# A nanobody against a Nitrospirota CHAD domain-containing protein

The site posed a problem of mixed chemistry: greasy side chains lay close to helical aspartates, a short strand and loops bearing basic residues. A binder had to cover the nonpolar surface without stranding the polar groups around it. The target was a CHAD domain-containing protein from unclassified Nitrospirota, possibly a single domain of it. All structures and binding effects described here were predicted by computation, and none was measured.

Target sequence: MAENVVRGKSLAAVASDIADGFVYLNPLVIKDFPTDIYKDLHNQMRKLQTAIRTDKFPSHDQTAIRNRNMRLQRLHQAIVVLQNSARVKKIIL

Starting nanobody: QVQLQESGGGLVQAGGSLRLSCAASGRIESIYFVGWFRQAPGKEREFVATILWGDGKTYYTDSVKGRFTISRDNAKNTVYLQMNSLKPDDTAVYYCAALSLVQPVANPNEPLPYWGQGTQVTVSS

Modelled complex:
Amino acid sequence: MAENVVRGKSLAAVASDIADGFVYLNPLVIKDFPTDIYKDLHNQMRKLQTAIRTDKFPSHDQTAIRNRNMRLQRLHQAIVVLQNSARVKKIIL
Amino acid sequence: QVQLQESGGGLVQAGGSLRLSCAASGRIESIYFVGWFRQAPGKEREFVATILWGDGKTYYTDSVKGRFTISRDNAKNTVYLQMNSLKPDDTAVYYCAALSLVQPVANPNEPLPYWGQGTQVTVSS
């Protein structure tokens, strides 16, 4: 039988995938979702940023430094997308 | 490609209950939510409830909290909406939807969201 499985991840895993550059937020779909999803996703992305910022800085590894900075940047960009959508809907993050 | 098939709609008296089912089939790379929207005559389609497929976390619009329960059966790839304490204002066509908050970078052309054909729920006084 062919696989008929809907694949899914937790919102924490979505935040990690965003940071790693595998996915990006879809604003056309997000606008249809309720306030609680905005808040939960925002919380997960902010938690991940904090975890990255407080993790041990990889002082001797330029590739690790670049990866760290890229993960923070991708999360920031996603947070801006979410914040812009939330503002239109008058959702307070 | 994903196919969604709703069932369980019907006519019920106010205060009654119905259970809607949505069977999902096909292969979905980036679907995180399966849930329900509804559209009453002359109104825009509105969000009702959804479940995050990965961890089962649920979300509801305010007007149904405490009355509706969304759940899933992973073995059957099916989502259920248990509707209790139904009111005439709940009368609508209910649509199952497979949704994602995100789009894969590697497959930006995945056709999301996916919608079912809808099932009528009518709540009489």

Numbering is sequential along each chain and follows no antibody scheme. Substitutions were always in the binder, and each variant was built on and compared with the incumbent, the best design up to that point.

## CDR3 and the target's strand

The predicted effect of Q103R+P104L was weaker binding. In CDR3, Gln103 had lain against the target's Tyr24 and shared a backbone hydrogen bond with it, while Pro104 only grazed the strand. The variant could not be placed reliably. Losing proline's rigidity may have loosened the loop, but the two substitutions were not tested apart.

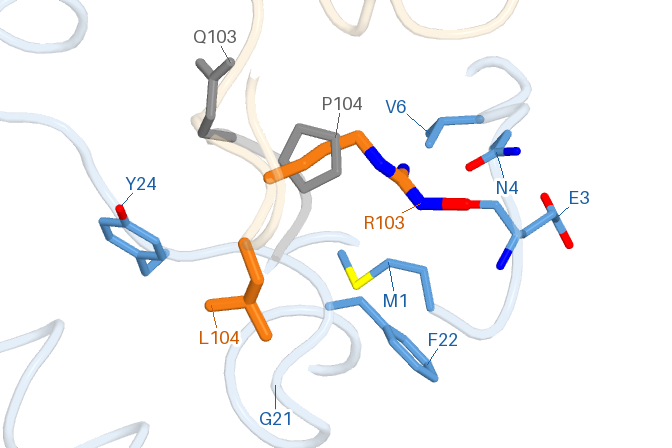
Q103R+P104L near the target's Gly21, Phe22 and Tyr24, with old side chains gray, new ones orange and target residues blue. The close-ups each come from a single predicted structure, whose polar contacts are dashed; a bond that most other predictions lack is treated as absent in the text.

The thing to know about L101I was that it left the predicted interaction about as strong as before. Leu101, also in CDR3, had nestled against the target's Ile30, Phe33 and Ile37 and made a backbone hydrogen bond with Asn26. Isoleucine merely brushed the target's Tyr24, so the contacts did not explain the even result. The starting design remained the incumbent.

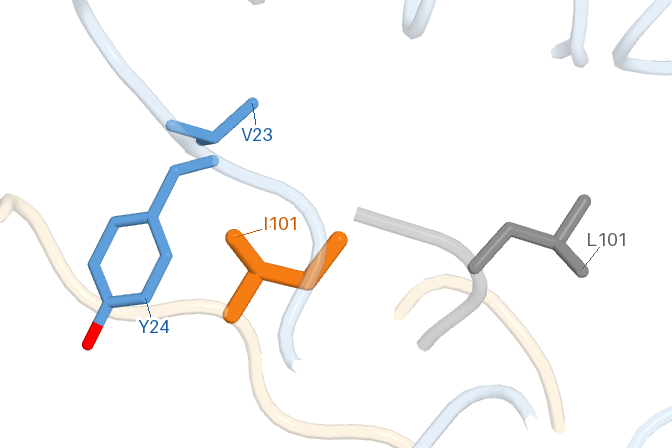
L101I near the target's Val23 and Tyr24, with the old binder laid onto the new pose.

## The helix-facing side of CDR2, and CDR1

The binder with T50L+Y59M was expected to bind far less avidly than the incumbent. In CDR2, Thr50 had hardly reached the target's Ile37, whereas Tyr59 covered Asp36, Ile37 and Asp40 and hydrogen-bonded to Asp40. No dependable pose emerged. Methionine could not have replaced the tyrosine hydroxyl, though the bulkier leucine may also have contributed.

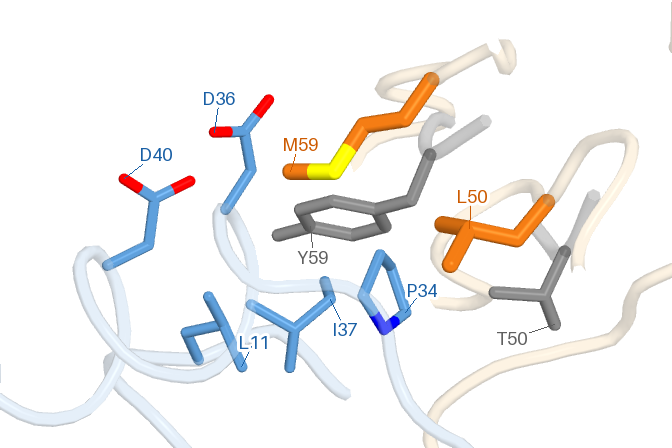
T50L+Y59M beside the target's Asp36, Ile37 and Asp40.

Y32Q on the target: a predicted improvement, and a large one. Tyr32 in CDR1 had pressed against the target's Lys9 and Val14, while glutamine made only glancing contact with Val6, Leu11 and Val14. Elsewhere, the binder's Gln103 gained a hydrogen bond to the target's Tyr24. Since direct contact decreased, one inference was that the ring had crowded the site and a slimmer, flexible side chain let the binder settle. This variant became the incumbent.

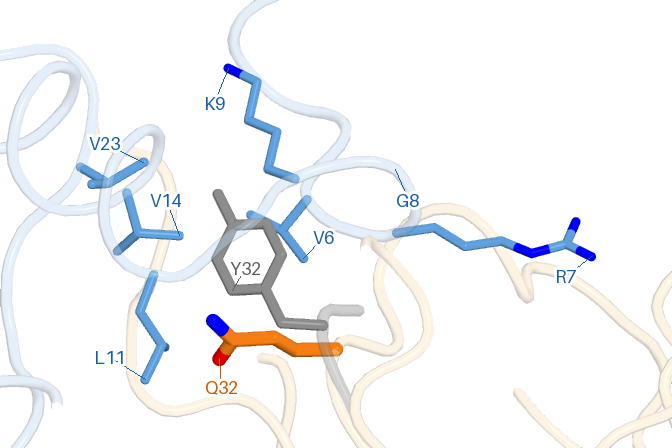
Y32Q among the target's Val6, Lys9, Leu11 and Val14.

## The hydrophobic patch and the Ser10 loop

Under L101D, predicted affinity fell sharply. Leucine's contacts with the target's Ile30, Phe33 and Ile37 gave way to a model with no trustworthy placement. A carboxylate there would have had to shed water without finding a compensating partner, which plausibly accounted for the loss.

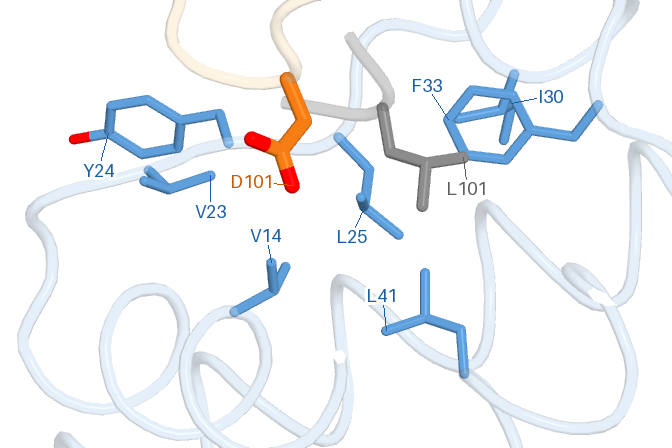
L101D near the target's Leu25, Ile30 and Phe33.

L101F was predicted to impair binding. Phenylalanine kept leucine's three hydrophobic partners, reached the target's Leu11 and Leu41 as well, and made a backbone hydrogen bond with Asn26. The binder's Trp53 and Asn77 also gained contacts near the target's N-terminus. These additions did not explain the decline, although the ring may have been too bulky to fit without strain.

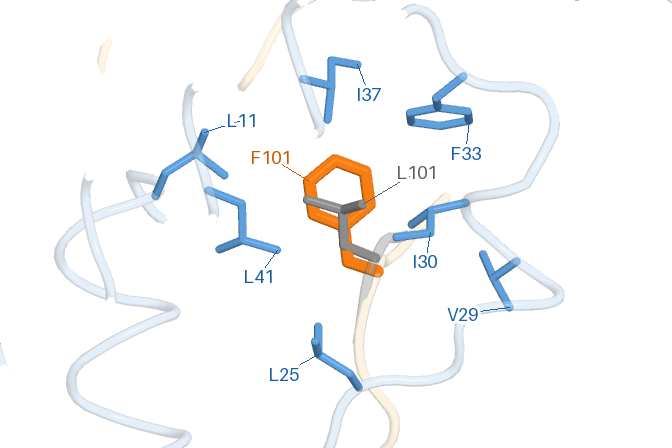
L101F among the target's Leu11, Ile30, Phe33, Ile37 and Leu41.

The computed effect of D55N was that binding weakened. Asp55 in CDR2 had rested on the target's Ser10, which asparagine scarcely touched. The binder's Leu52 also came off the target's Ser10 and Leu11, and Tyr59 stopped packing against Asp40. The two side chains are nearly the same size, so aspartate's charge or hydrogen-bonding pattern may have helped seat CDR2.

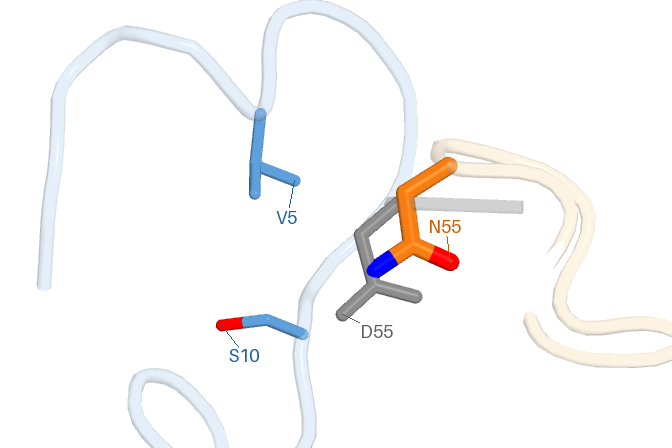
D55N beside the target's Val5 and Ser10.

The thing to know about L101I, now made alongside Gln32, was that it strengthened the predicted interaction. Isoleucine kept the target's Ile30 and Phe33, gave up Ile37, and formed a backbone hydrogen bond with Asn26. The binder's Val102 lost the target's Ile18, and Gln103 lost a hydrogen bond to Asn26. Branching close to the backbone may have steadied an extended loop, but only in this setting, since the same substitution had been neutral alongside Tyr32. The variant took over as incumbent.

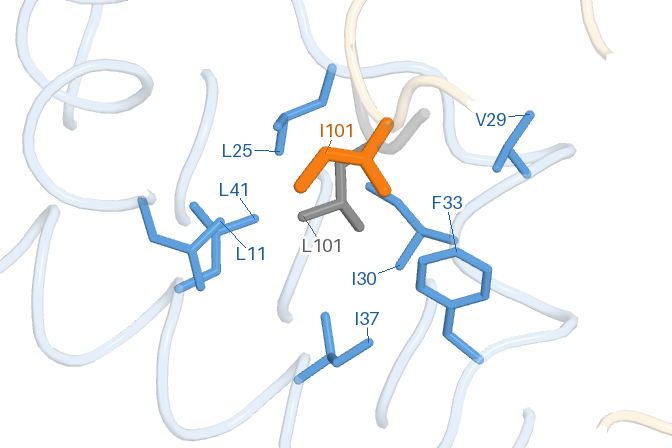
L101I with the target's Ile30, Phe33 and Ile37.

## The binder's Phe33 and the flanking loops

The binder with E29F+F33D was predicted to bind much less avidly than the incumbent. In CDR1, Glu29 had leaned on the target's Val6, and the binder's Phe33 on the target's own Phe33 and Ile37. The complex could not be modelled with confidence. Replacing an aromatic ring with a charge on that greasy surface was a plausible cause, though E29F was not tested alone.

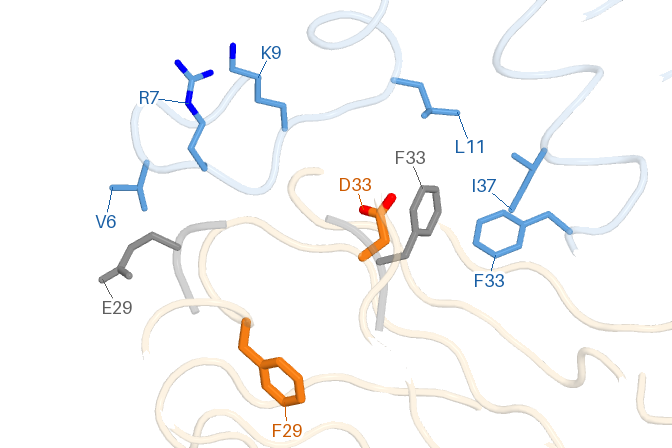
E29F+F33D, laid onto the earlier design's pose, near the target's Val6, Phe33 and Ile37.

F33E+V102M on the target: a predicted impairment, and a severe one. The binder's Phe33 again gave way to an acid, while methionine replaced Val102, which had fitted against the target's Val23, Tyr24 and Leu25. No convincing pose resulted. Both variants with an acid at position 33 thus fared badly, suggesting a need for nonpolar character, but each carried a second substitution that could have shared the blame.

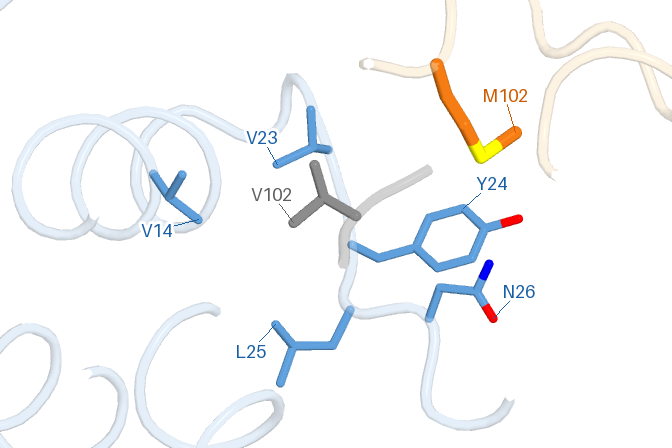
V102M, with the variant laid onto the earlier design's pose, beside the target's Val23, Tyr24 and Leu25.

Under P111K+P113T, modelled affinity went up. Neither CDR3 proline had touched the target consistently; Lys111 did not either, and Thr113 just brushed the target's Val29. The main changes lay elsewhere. The binder's Glu110 formed a salt bridge with the target's Arg7, Pro104 settled against that arginine, and framework Phe37 reached the target's Phe33. Meanwhile, the binder's Leu99 and Gln103 stopped packing on the target's Val29 and Asn26, respectively. Removing the prolines may have freed CDR3 to engage Arg7, though neither substitution could be credited alone. Both passed into the new incumbent.

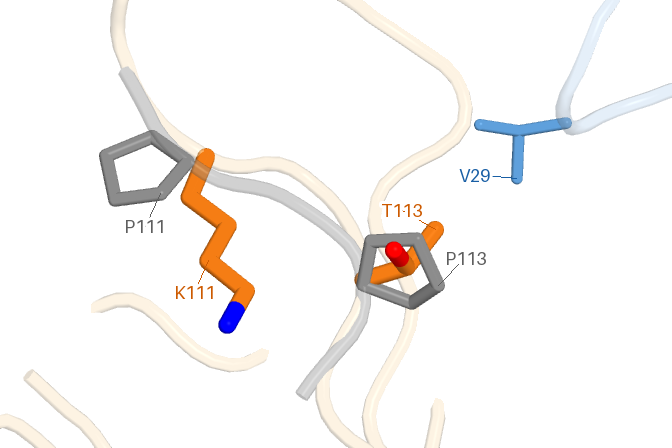
P111K+P113T near the target's Val29.

## Position 59 and the acidic helix

Y59P was expected to impair binding severely. Tyrosine had spanned the target's Asp36, Ile37 and Asp40 and hydrogen-bonded to Asp40, but proline retained only Asp36. The binder's Gly54 lost its backbone hydrogen bond with the target's Gly8, and Phe37 came off the target's Phe33. New contacts with the target's Val6 and Val14 apparently did not compensate, and proline may also have distorted the binder's strand.

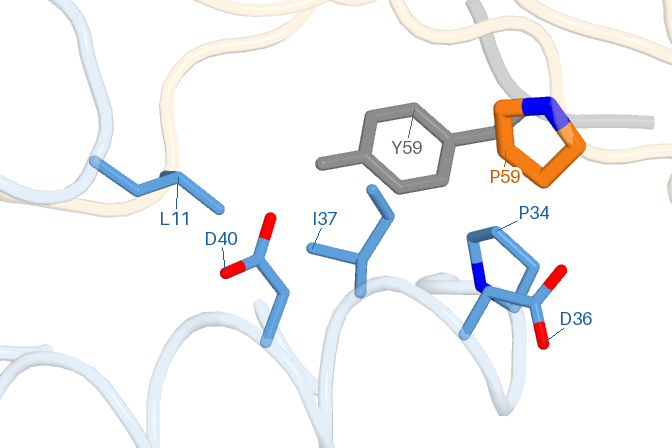
Y59P facing the target's Asp36, Ile37 and Asp40.

The predicted effect of Y59D+S100D was much weaker binding. Tyr59 had held the acidic helix, and Ser100 in CDR3 had lain against the target's Arg7. The variant yielded no reliable placement. Asp59 would have faced the like charges of the target's Asp36 and Asp40, and any attraction between Asp100 and Arg7 evidently did not rescue the pair.

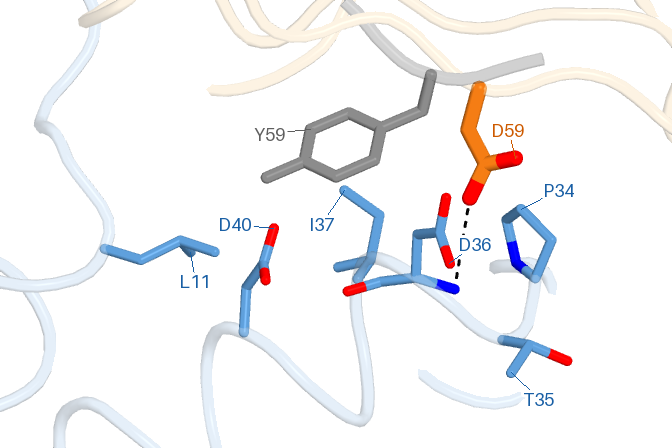
Y59D beside the target's Asp36, Ile37 and Asp40.

The thing to know about Y59I was that it greatly weakened the predicted interaction. Isoleucine still covered the target's Asp36 and Ile37, but lost both the packing and the hydrogen bond at Asp40. The binder's Gly54 again let go of the target's Gly8, while Gln32, Leu52 and Trp53 found new nonpolar contacts. Hydrophobicity alone appeared insufficient at this position.

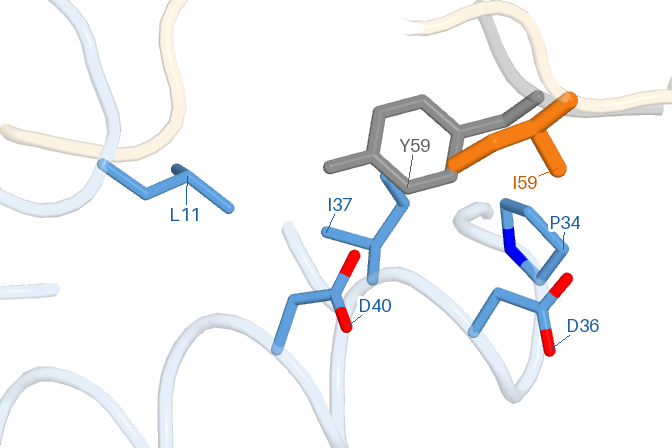
Y59I against the target's Asp36 and Ile37, with Asp40 nearby.

The binder with Y59N was expected to bind far less avidly than the incumbent. Of tyrosine's three partners on the target, asparagine kept only Ile37. The binder's Phe37 and Leu52 also lost the target's Phe33 and Leu11, respectively. Asparagine can donate a hydrogen bond but was presumably too short to reach the target's Asp40. Taken together, the replacements suggested that the position needed both a broad ring and a donor at its tip.

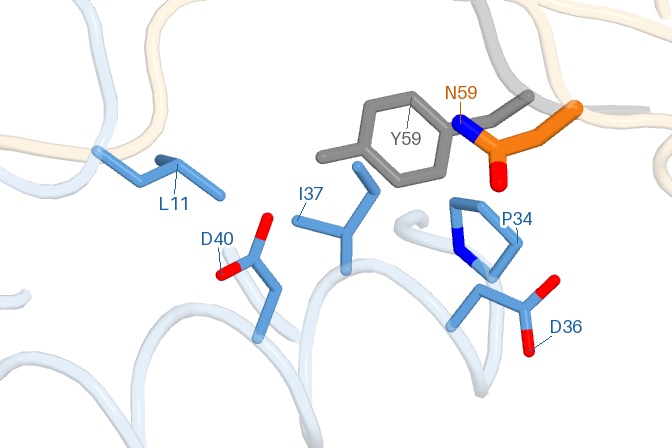
Y59N near the target's Asp36, Ile37 and Asp40.

## Position 52 and the target's Leu11

L52Y on the target: a predicted impairment. Leu52 in CDR2 had sat against the target's Ser10 and Leu11. Tyrosine kept both, and added packing on Lys9 and a hydrogen bond to its backbone. However, the binder's Gly54 lost its bond with the target's Gly8, and Pro104 and Glu110 both released Arg7. The larger ring may have displaced the target's loop, trading a local gain for wider losses.

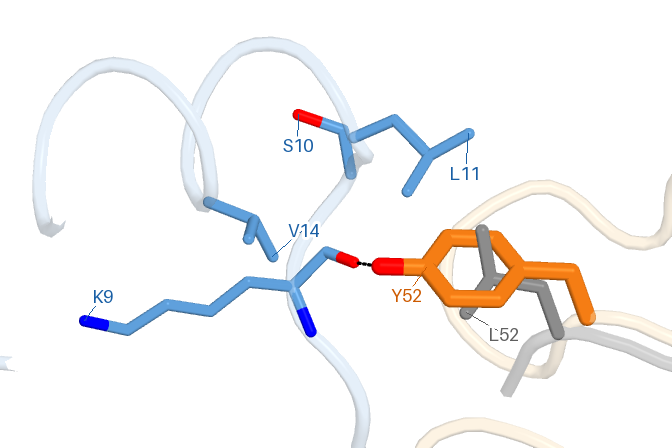
L52Y beside the target's Lys9, Ser10 and Leu11.

Under L52A, predicted affinity went down. Alanine made no lasting contact where leucine had met the target's Ser10 and Leu11. The binder's Pro104 and Glu110 again lost the target's Arg7, and Phe37 lost the target's Phe33. With both a larger and a smaller residue faring worse, leucine seemed well sized to support this loop.

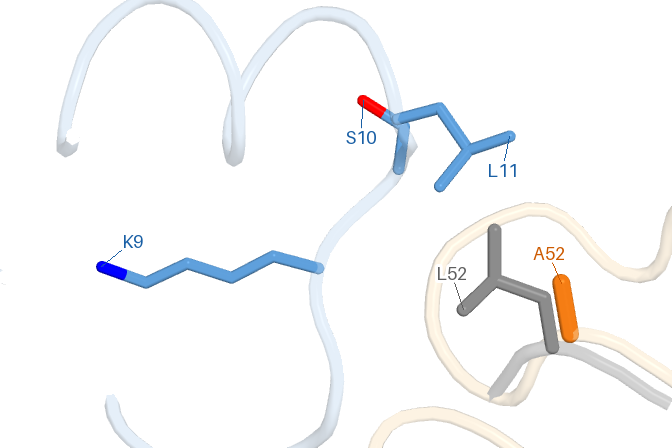
L52A near the target's Lys9, Ser10 and Leu11.

## The interface as a whole

The best design overall carried Y32Q+L101I+P111K+P113T. It was predicted to bind far better than the starting nanobody, and its interface was modelled with confidence.

Final nanobody: QVQLQESGGGLVQAGGSLRLSCAASGRIESIQFVGWFRQAPGKEREFVATILWGDGKTYYTDSVKGRFTISRDNAKNTVYLQMNSLKPDDTAVYYCAALSIVQPVANPNEKLTYWGQGTQVTVSS

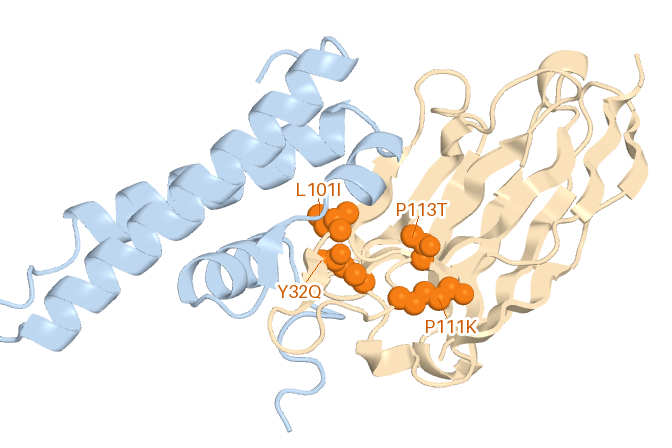
The final complex, with the target pale blue, the binder pale orange and the side chains that differ from the start as orange spheres.

The predictions favored a nonpolar center over the target's Ile30, Phe33 and Ile37, supplied by the binder's Phe33 and Ile101 with help from Phe37, Phe47 and Leu99. Position 101 did best with a medium-sized aliphatic residue. Beside it, the binder's Val102 covered the target's strand, while Gln103 and Val105 paired backbones with the target's Tyr24 and Phe22.

At the acidic helix, the models favored Tyr59, whose hydroxyl could reach the target's Asp40. The binder's Lys57 and Lys65 formed salt bridges with Asp40 and Asp36, though neither lysine was varied. Along the target's loop from Arg7 to Ser10, the preferred binder residues were a slim Gln32, a medium-sized Leu52 and a charged Asp55, with a CDR3 that let Glu110 meet Arg7.

The predictions argued against replacing Tyr59, placing an acid at position 101 or probably at 33, shrinking position 52, and using aromatic rings at 32, 52 or 101. Extra contact at one residue was a poor guide to how the whole interface fared.